Interviewer: A phenylalanine sits in a loop of our target, the molybdopterin synthase sulfur carrier subunit from Thalassotalea, with a second one on a nearby strand.

The target sequence is: MAETITIKFFASLREQLDCQDLTLELTQEMKSVQDVKLAIVKRHPNWADALEQSKLLSAVNHNMVSSDHAIAPNDEIAFFPPVTGG

The starting minibinder, 94 residues long, is: GPSFRSLVIPRPALERDTDEALAPYGEGARLYRLLVKHPKVRAAIEEFLREARRLGDEDAAMGIDVSNDRQTYTLILPYKLVTVTRAEVEAAAQ

Predicted starting complex, target first:
């Protein structure tokens, strides 16, 4: 019935949201990583500041992508802040 | 446990790869020493170091994320994520 995608949060983002992962039904509005991010914010408005930060990175199926990257059923989409040496 | 920032190891420490160079990174260093025994992890770290040097990425670093149930580890590298299970890591260490 419903095609889904899996969302994972890593690093300080996982701690900030107190959420490691969630599953979303894939909708016609979810064509890109950015659309997925917006859908998450709609469901969790209190996460907006964390998810809309300009430096947030994303990966699809373990590969770094831009926010305009297309989404397919069963994709695993990860969000995390940049990791840099101190 | 320590904050995520204490689980970040910069490229110079990973390249030197000595107890002295890694000591400042505490739990991150301990996890690195454990995880690098896994061939997939070792290969990914070697590739990361090669690419960071080639690109002149002076701020390059590796992150290590531990899942809430502590059964998976994810290496956060500039261009990809590498996930391994605790069971895989323990098997590789034998």
């Amino acid at each position: 019935m419903a095609e889904t995608i899996t969302i994972k949060f890593f690093a300080s983002l996982r701690e900030q949201l107190d959420c490691q992962d969630l599953t979303l039904e894939l909708t016609q509005e979810m064509k890109s990583v950015q659309d997925v991010k917006l859908a998450i914010v709609k469901r969790h408005p209190n996460w907006a500041d964390a998810l809309e930060q300009s430096k947030l990175l994303s990966a699809v199926n373990h590969n770094m992508v831009s926010s305009d990257h297309a989404i397919a059923p069963n994709d695993e989409i990860a969000f995390f802040p940049p990791v840099t040496g101190g | 446990g320590p904050s995520f920032r204490s689980l970040v190891i910069p490229r110079p420490a990973l390249e030197r790869d000595t107890d002295e160079a890694l000591a400042p990174y505490g739990e991150g260093a301990r996890l690195y020493r454990l995880l690098v025994k896994h061939p997939k992890v070792r290969a990914a770290i070697e590739e990361f170091l090669r690419e960071a040097r080639r690109l002149g990425d002076e701020d390059a670093a590796m992150g290590i994320d531990v899942s809430n149930d502590r059964q998976t580890y994810t290496l956060i590298l500039p261009y990809k994520l590498v996930t391994v299970t605790r069971a895989e890591v323990e098997a590789a260490a034998q």

How do the two meet?

Designer: That loop residue is the target's F10, and binder residues D65, T74 and L81 rest against it. Binder I76 and L81 lie against the second, target F80, while D65 forms a salt bridge with target R14. Every structure and binding outcome here is a computed prediction rather than a measurement.

Interviewer: What happens when the binder takes the mutations L49->A, G63->R, P78->T and Y79->N?

Designer: They bring a predicted gain, and this design becomes the running best. Glycine 63, on the second strand, only grazed target V83. Arginine lies against target A11 and V83 and hydrogen-bonds to the backbone of target P81 and P82, whose carbonyls suit its donor groups. In the binder loop, N79 keeps tyrosine's backbone bond to target M64 and position 78 stays marginal, while helix position 49 makes no lasting contact. Contacts with target T84 and G85 are lost. Arginine is a plausible contributor, but it isn't isolated here.

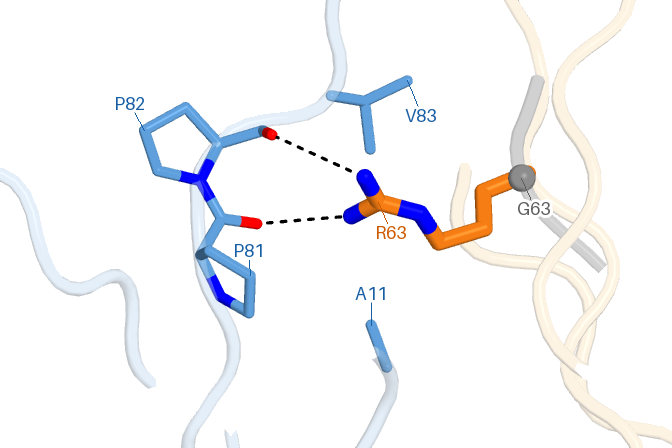
G63->R beside target A11, P81, P82 and V83, with the old side chain gray, the new one orange and target residues blue. These views use one predicted model apiece and draw its polar contacts as dashes; the discussion ignores those that don't recur across predictions.

Interviewer: What about N79->L alone?

Designer: That is a large predicted loss, so N79 stays. Its backbone paired with target M64, but with leucine the binder has no reliable placement. Asparagine adopts turn conformations that leucine finds costly, so the loop's shape may be at stake.

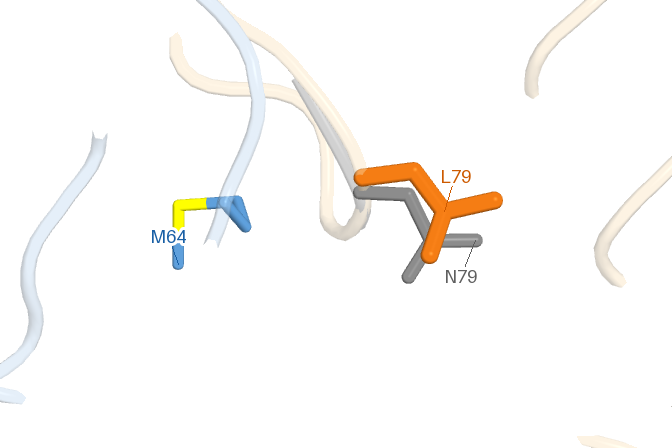
N79->L next to target M64.

Interviewer: And I76->G, L77->M and K80->N?

Designer: The design is a much poorer predicted binder and is dropped. Binder I76, on the third strand, covered target F10 and F80, whereas loop residues L77 and K80 only skimmed the surface around target M64. Now no convincing complex emerges. Stripping a hydrophobic side chain from two aromatic rings is a likely cause, though the other mutations could contribute.

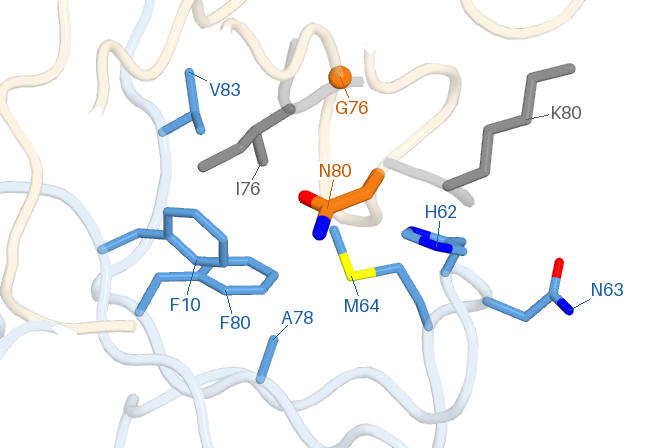
I76->G and K80->N, overlaid on the earlier design's pose, near target F10, H62, M64 and F80.

Interviewer: How does L7->F fare?

Designer: It gives a predicted gain and joins the running best. Neither side chain at this first-strand position holds a contact with the target. Elsewhere, binder F4 now meets target E15, and binder L81 reaches target F10 and M64. The effect seems indirect, perhaps through how the strand settles.

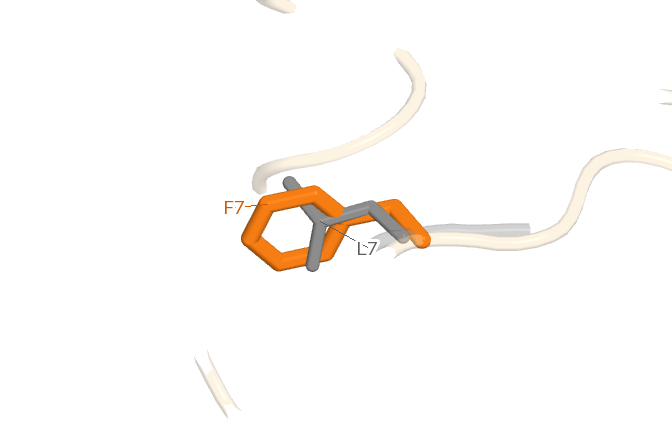
L7->F, with no target residue close enough to be drawn.

Interviewer: Suppose we add V8->A, R11->Y and A44->G.

Designer: The result is a better predicted binder, and all three are carried forward. The contacts don't explain why. On the first strand, alanine only brushes target V83, where valine sat snugly, and helix positions 11 and 44 have no stable contact before or after. Binder R63 also leaves target A11, and L81 gives up the contacts it just gained.

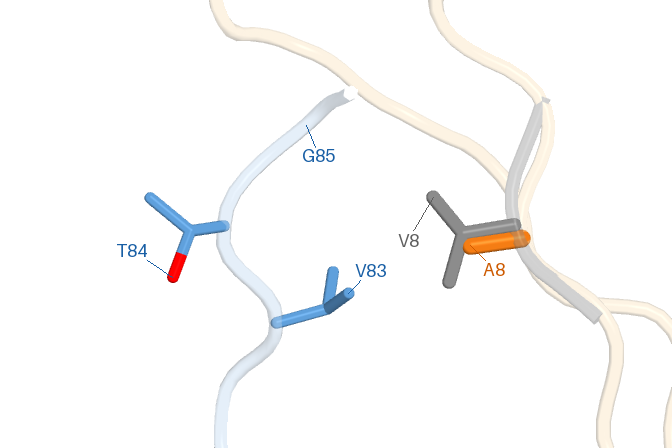
V8->A near target V83, T84 and G85.

Interviewer: What do R5->Y, A8->I and N79->S do?

Designer: They produce a predicted loss, leaving the running best unchanged. Tyrosine removes a positive binder loop charge near target R14, isoleucine restores packing against target V83, and serine retains the backbone bond to target M64. Each looks harmless or helpful, so the contacts identify no culprit.

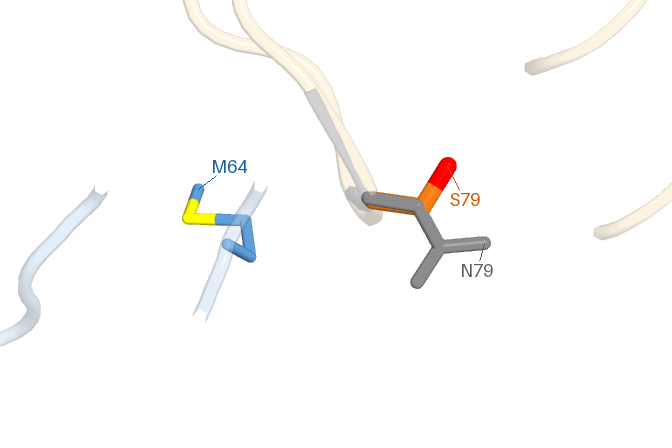
N79->S beside target M64.

Interviewer: And F4->E, R63->P and N79->Q?

Designer: Predicted binding falls sharply, and none is kept. Binder F4 lay against target E15, while glutamate hardly reaches it and carries the same charge. Proline still meets target V83 but loses the hydrogen bond to target P81, and it generally fits strands poorly. Glutamine preserves the bond to target M64, but binder I76 slips off target F10. Several costs may be adding up.

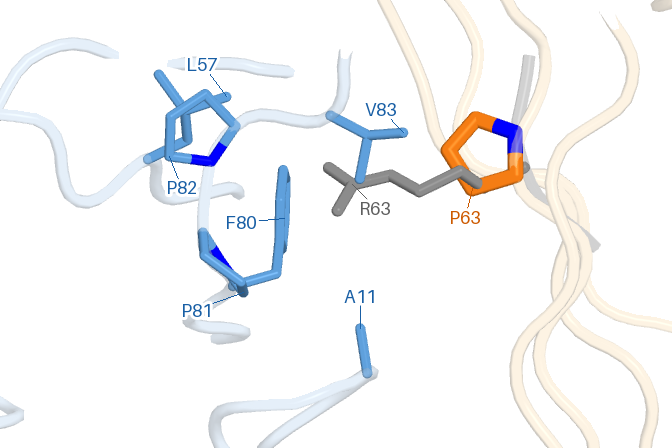
R63->P with target A11, F80, P81 and V83.

Interviewer: How about R63->E, N68->D and T83->S?

Designer: This is a poorer predicted binder, so it is set aside. Glutamate rests on target V83, but its side chain cannot donate a hydrogen bond to the carbonyl of target P81. Binder loop residue 68 keeps its contacts with target Q20, and strand residue 83 still just brushes target H62. I76 again loses target F10. I suspect position 63, without proof.

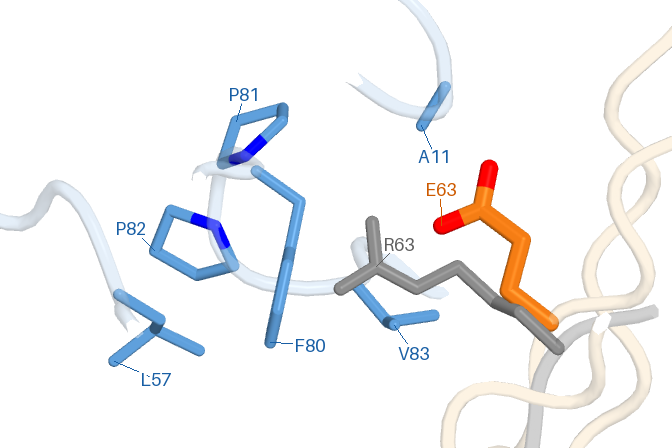
R63->E near target P81, P82 and V83.

Interviewer: What does R5->Y do by itself?

Designer: It gives a predicted loss, and R5 remains. Tyrosine replaces a like-charge pairing with packing against target R14, and binder V66 gains a backbone hydrogen bond to that residue. The contacts don't account for the result, which cautions against judging a residue by one apparent repulsion.

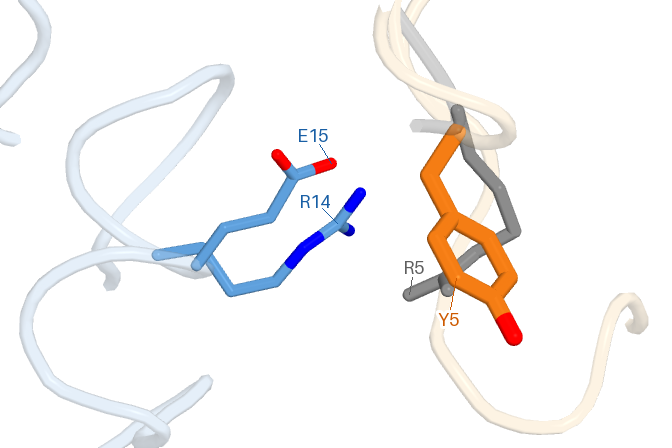
R5->Y beside target R14 and E15.

Interviewer: Take S3->P, F4->Y and R63->E.

Designer: Together they make a poorer predicted binder than the running best, which stands. In the binder's opening loop, proline loses serine's faint touch on target E15, while tyrosine keeps E15 and adds target R14. Glutamate 63 again holds target V83 without bonding to target P81, which may outweigh the added packing.

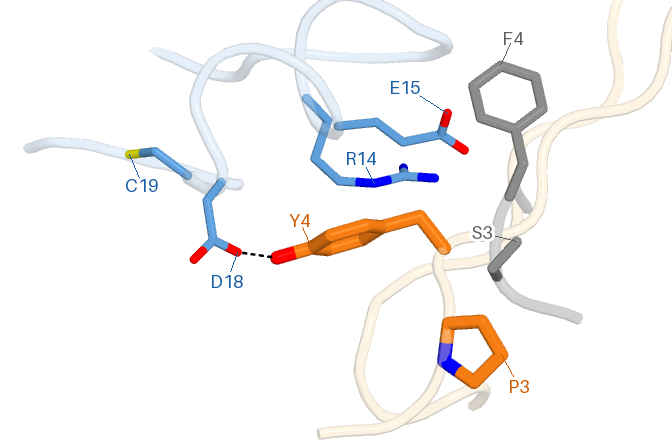
F4->Y and S3->P, with the old binder overlaid on the new pose, near target R14, E15, D18 and C19.

Interviewer: What follows from R5->L, R63->I and V66->Y?

Designer: A large predicted loss, so they are discarded. Leucine 5 sheds the charge but scarcely meets target R14, and strand position 66 remains just as marginal there. Isoleucine suits the hydrophobic target V83 but has no side-chain donor for target P81. Binder N68 also loses target Q20, although S67 picks up a hydrogen bond to it. The blame can't be divided.

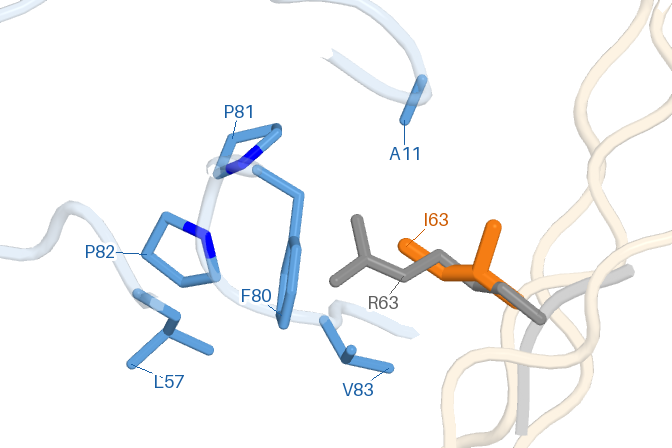
R63->I with target F80, P81, P82 and V83.

Interviewer: And F4->N, R5->D, R63->M and L81->H?

Designer: That design is a far poorer predicted binder and goes no further. Asparagine loses the packing on target E15, and aspartate trades a like charge near target R14 for one near E15. Methionine keeps target V83 but lacks the bond to target P81. On the fourth strand, histidine retains leucine's contacts with target H62 and F80 but loses target A59, and a polar ring probably suits that largely hydrophobic patch less well.

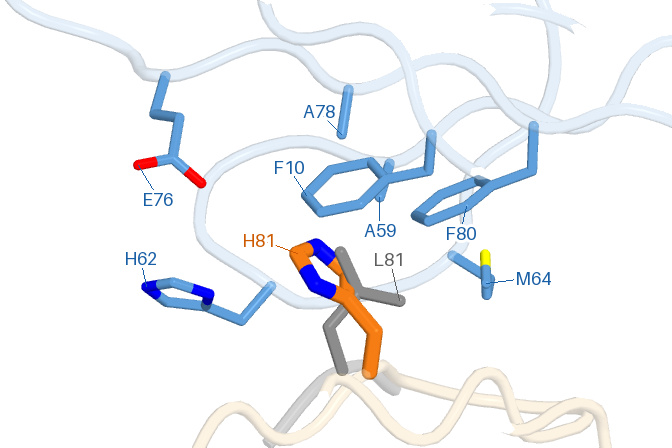
L81->H among target F10, A59, H62 and F80.

Interviewer: What about L81->M on its own?

Designer: It is a predicted loss, so leucine stays. Methionine keeps target A59 and H62, including the backbone bond, and gains target F10 and A78, but it leaves target F80. Leucine's branched shape may fit this patch better than a flexible chain does.

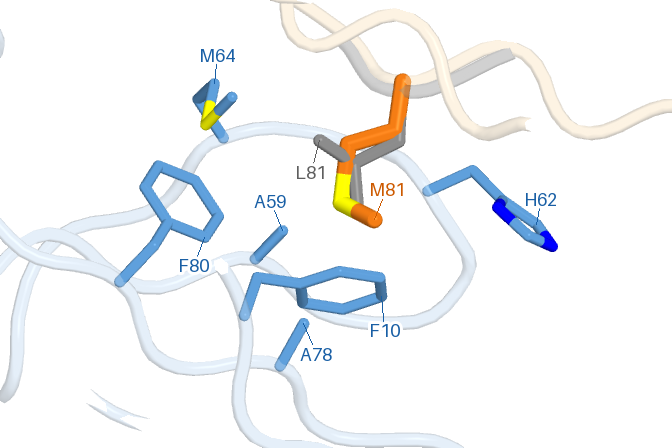
L81->M with target F10, A59, H62, A78 and F80.

Interviewer: How do R5->Q, A8->L, R63->V and L77->I turn out?

Designer: The predicted loss is large, and the running best holds. Glutamine lies against target R14 without arginine's charge, leucine 8 reaches target G85 where alanine grazed V83, and position 77 still only skims target M64. Valine keeps target V83 but forfeits the bond to target P81, a recurring feature of these losses, though always alongside other mutations.

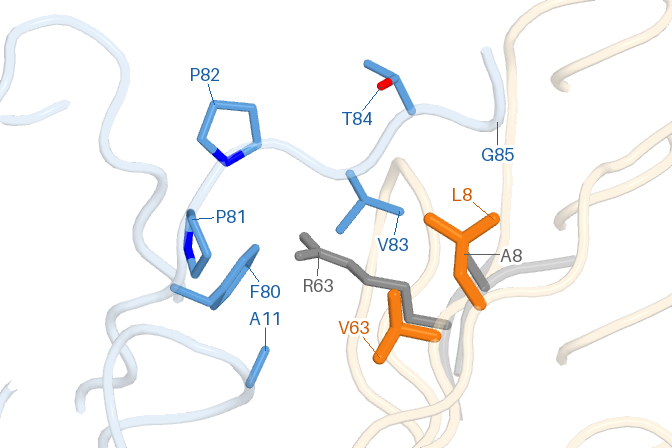
R63->V and A8->L near target P81, V83, T84 and G85.

Interviewer: And D65->K, V66->Q and N79->I?

Designer: They make a much poorer predicted binder and are left behind. D65, on the second strand, touched target F10, hydrogen-bonded to the backbone of target A11 and paired with target R14, which V66 only grazed. Lysine would bring a positive charge to that arginine, but the variant has no dependable pose to inspect. Isoleucine 79 might also disturb the loop that bonds to target M64, given what leucine does there.

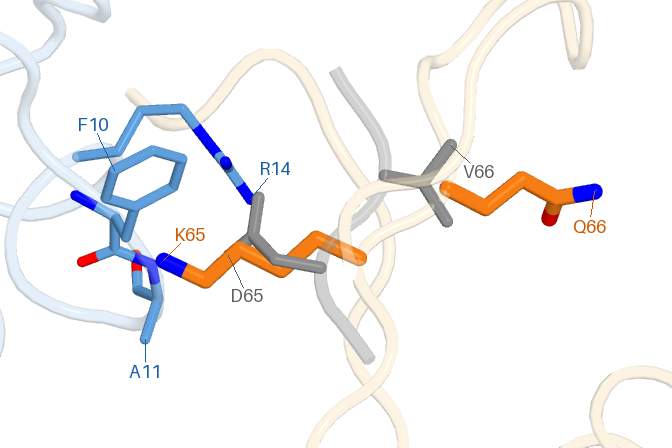
D65->K and V66->Q, overlaid on the earlier design's pose, beside target F10, A11 and R14.

Interviewer: What about R63->K, N79->K and L81->V?

Designer: They bring a large predicted loss and aren't adopted. Lysine 63 keeps the charge yet only brushes target P81, P82 and V83, suggesting that arginine's shape and donor groups matter. Lysine 79 preserves the backbone bond to target M64. The shorter valine holds target H62 and F80 but misses A59, and binder I76 loses target F10.

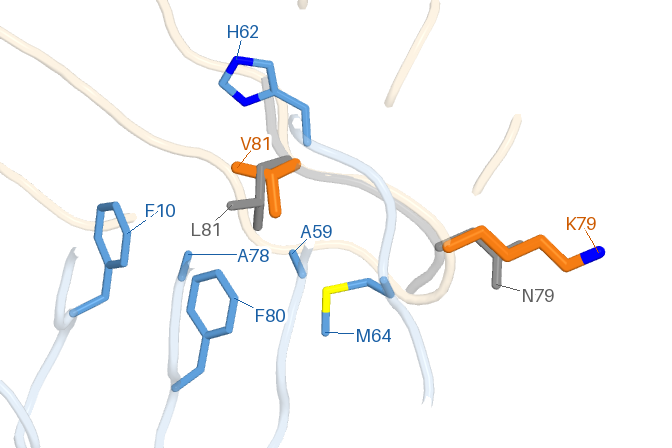
L81->V and N79->K near target A59, H62, M64 and F80.

Interviewer: Which design comes out best overall?

Designer: The one carrying L7->F, V8->A, R11->Y, A44->G, L49->A, G63->R, P78->T and Y79->N. It is a far better predicted binder than the start, with a confidently modelled interface.

Its sequence is: GPSFRSFAIPYPALERDTDEALAPYGEGARLYRLLVKHPKVRAGIEEFAREARRLGDEDAAMRIDVSNDRQTYTLILTNKLVTVTRAEVEAAAQ

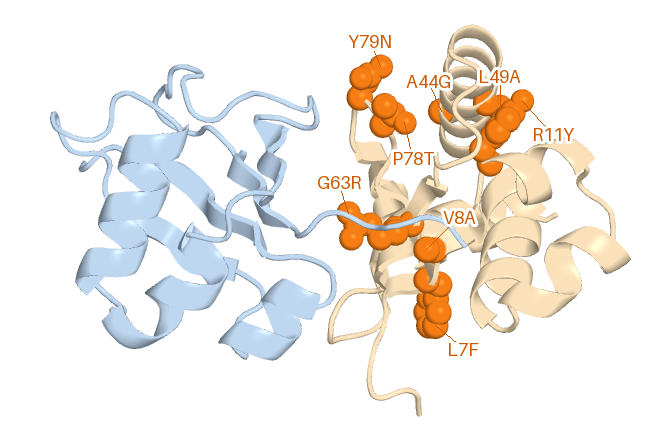
The whole final complex, with the target pale blue, the binder pale orange and side chains that differ from the start as orange spheres.

Interviewer: So what does this target want from a binder?

Designer: The predictions favor hydrophobic cover for target F10 and F80, supplied by binder I76 and L81 with T74 alongside. At binder 81, leucine reaches both target A59 and F80 and is preferred to methionine. Backbone hydrogen bonds join binder 79 and 81 to target M64 and H62, with asparagine strongly favored over leucine at 79.

Around that core, they favor arginine at binder 63, bonding to the backbone of target P81, and aspartate at binder 65, facing target R14. Both preferences, like that for I76, are inferred from combined mutations. Single mutations support phenylalanine over leucine at binder 7 and arginine over tyrosine at 5, for reasons the contacts leave unclear.

The predictions argue against aliphatic residues at binder 79, glycine at 76, a positive charge at 65, shorter or polar side chains at 81, and replacements at 63 that give up the hydrogen bond.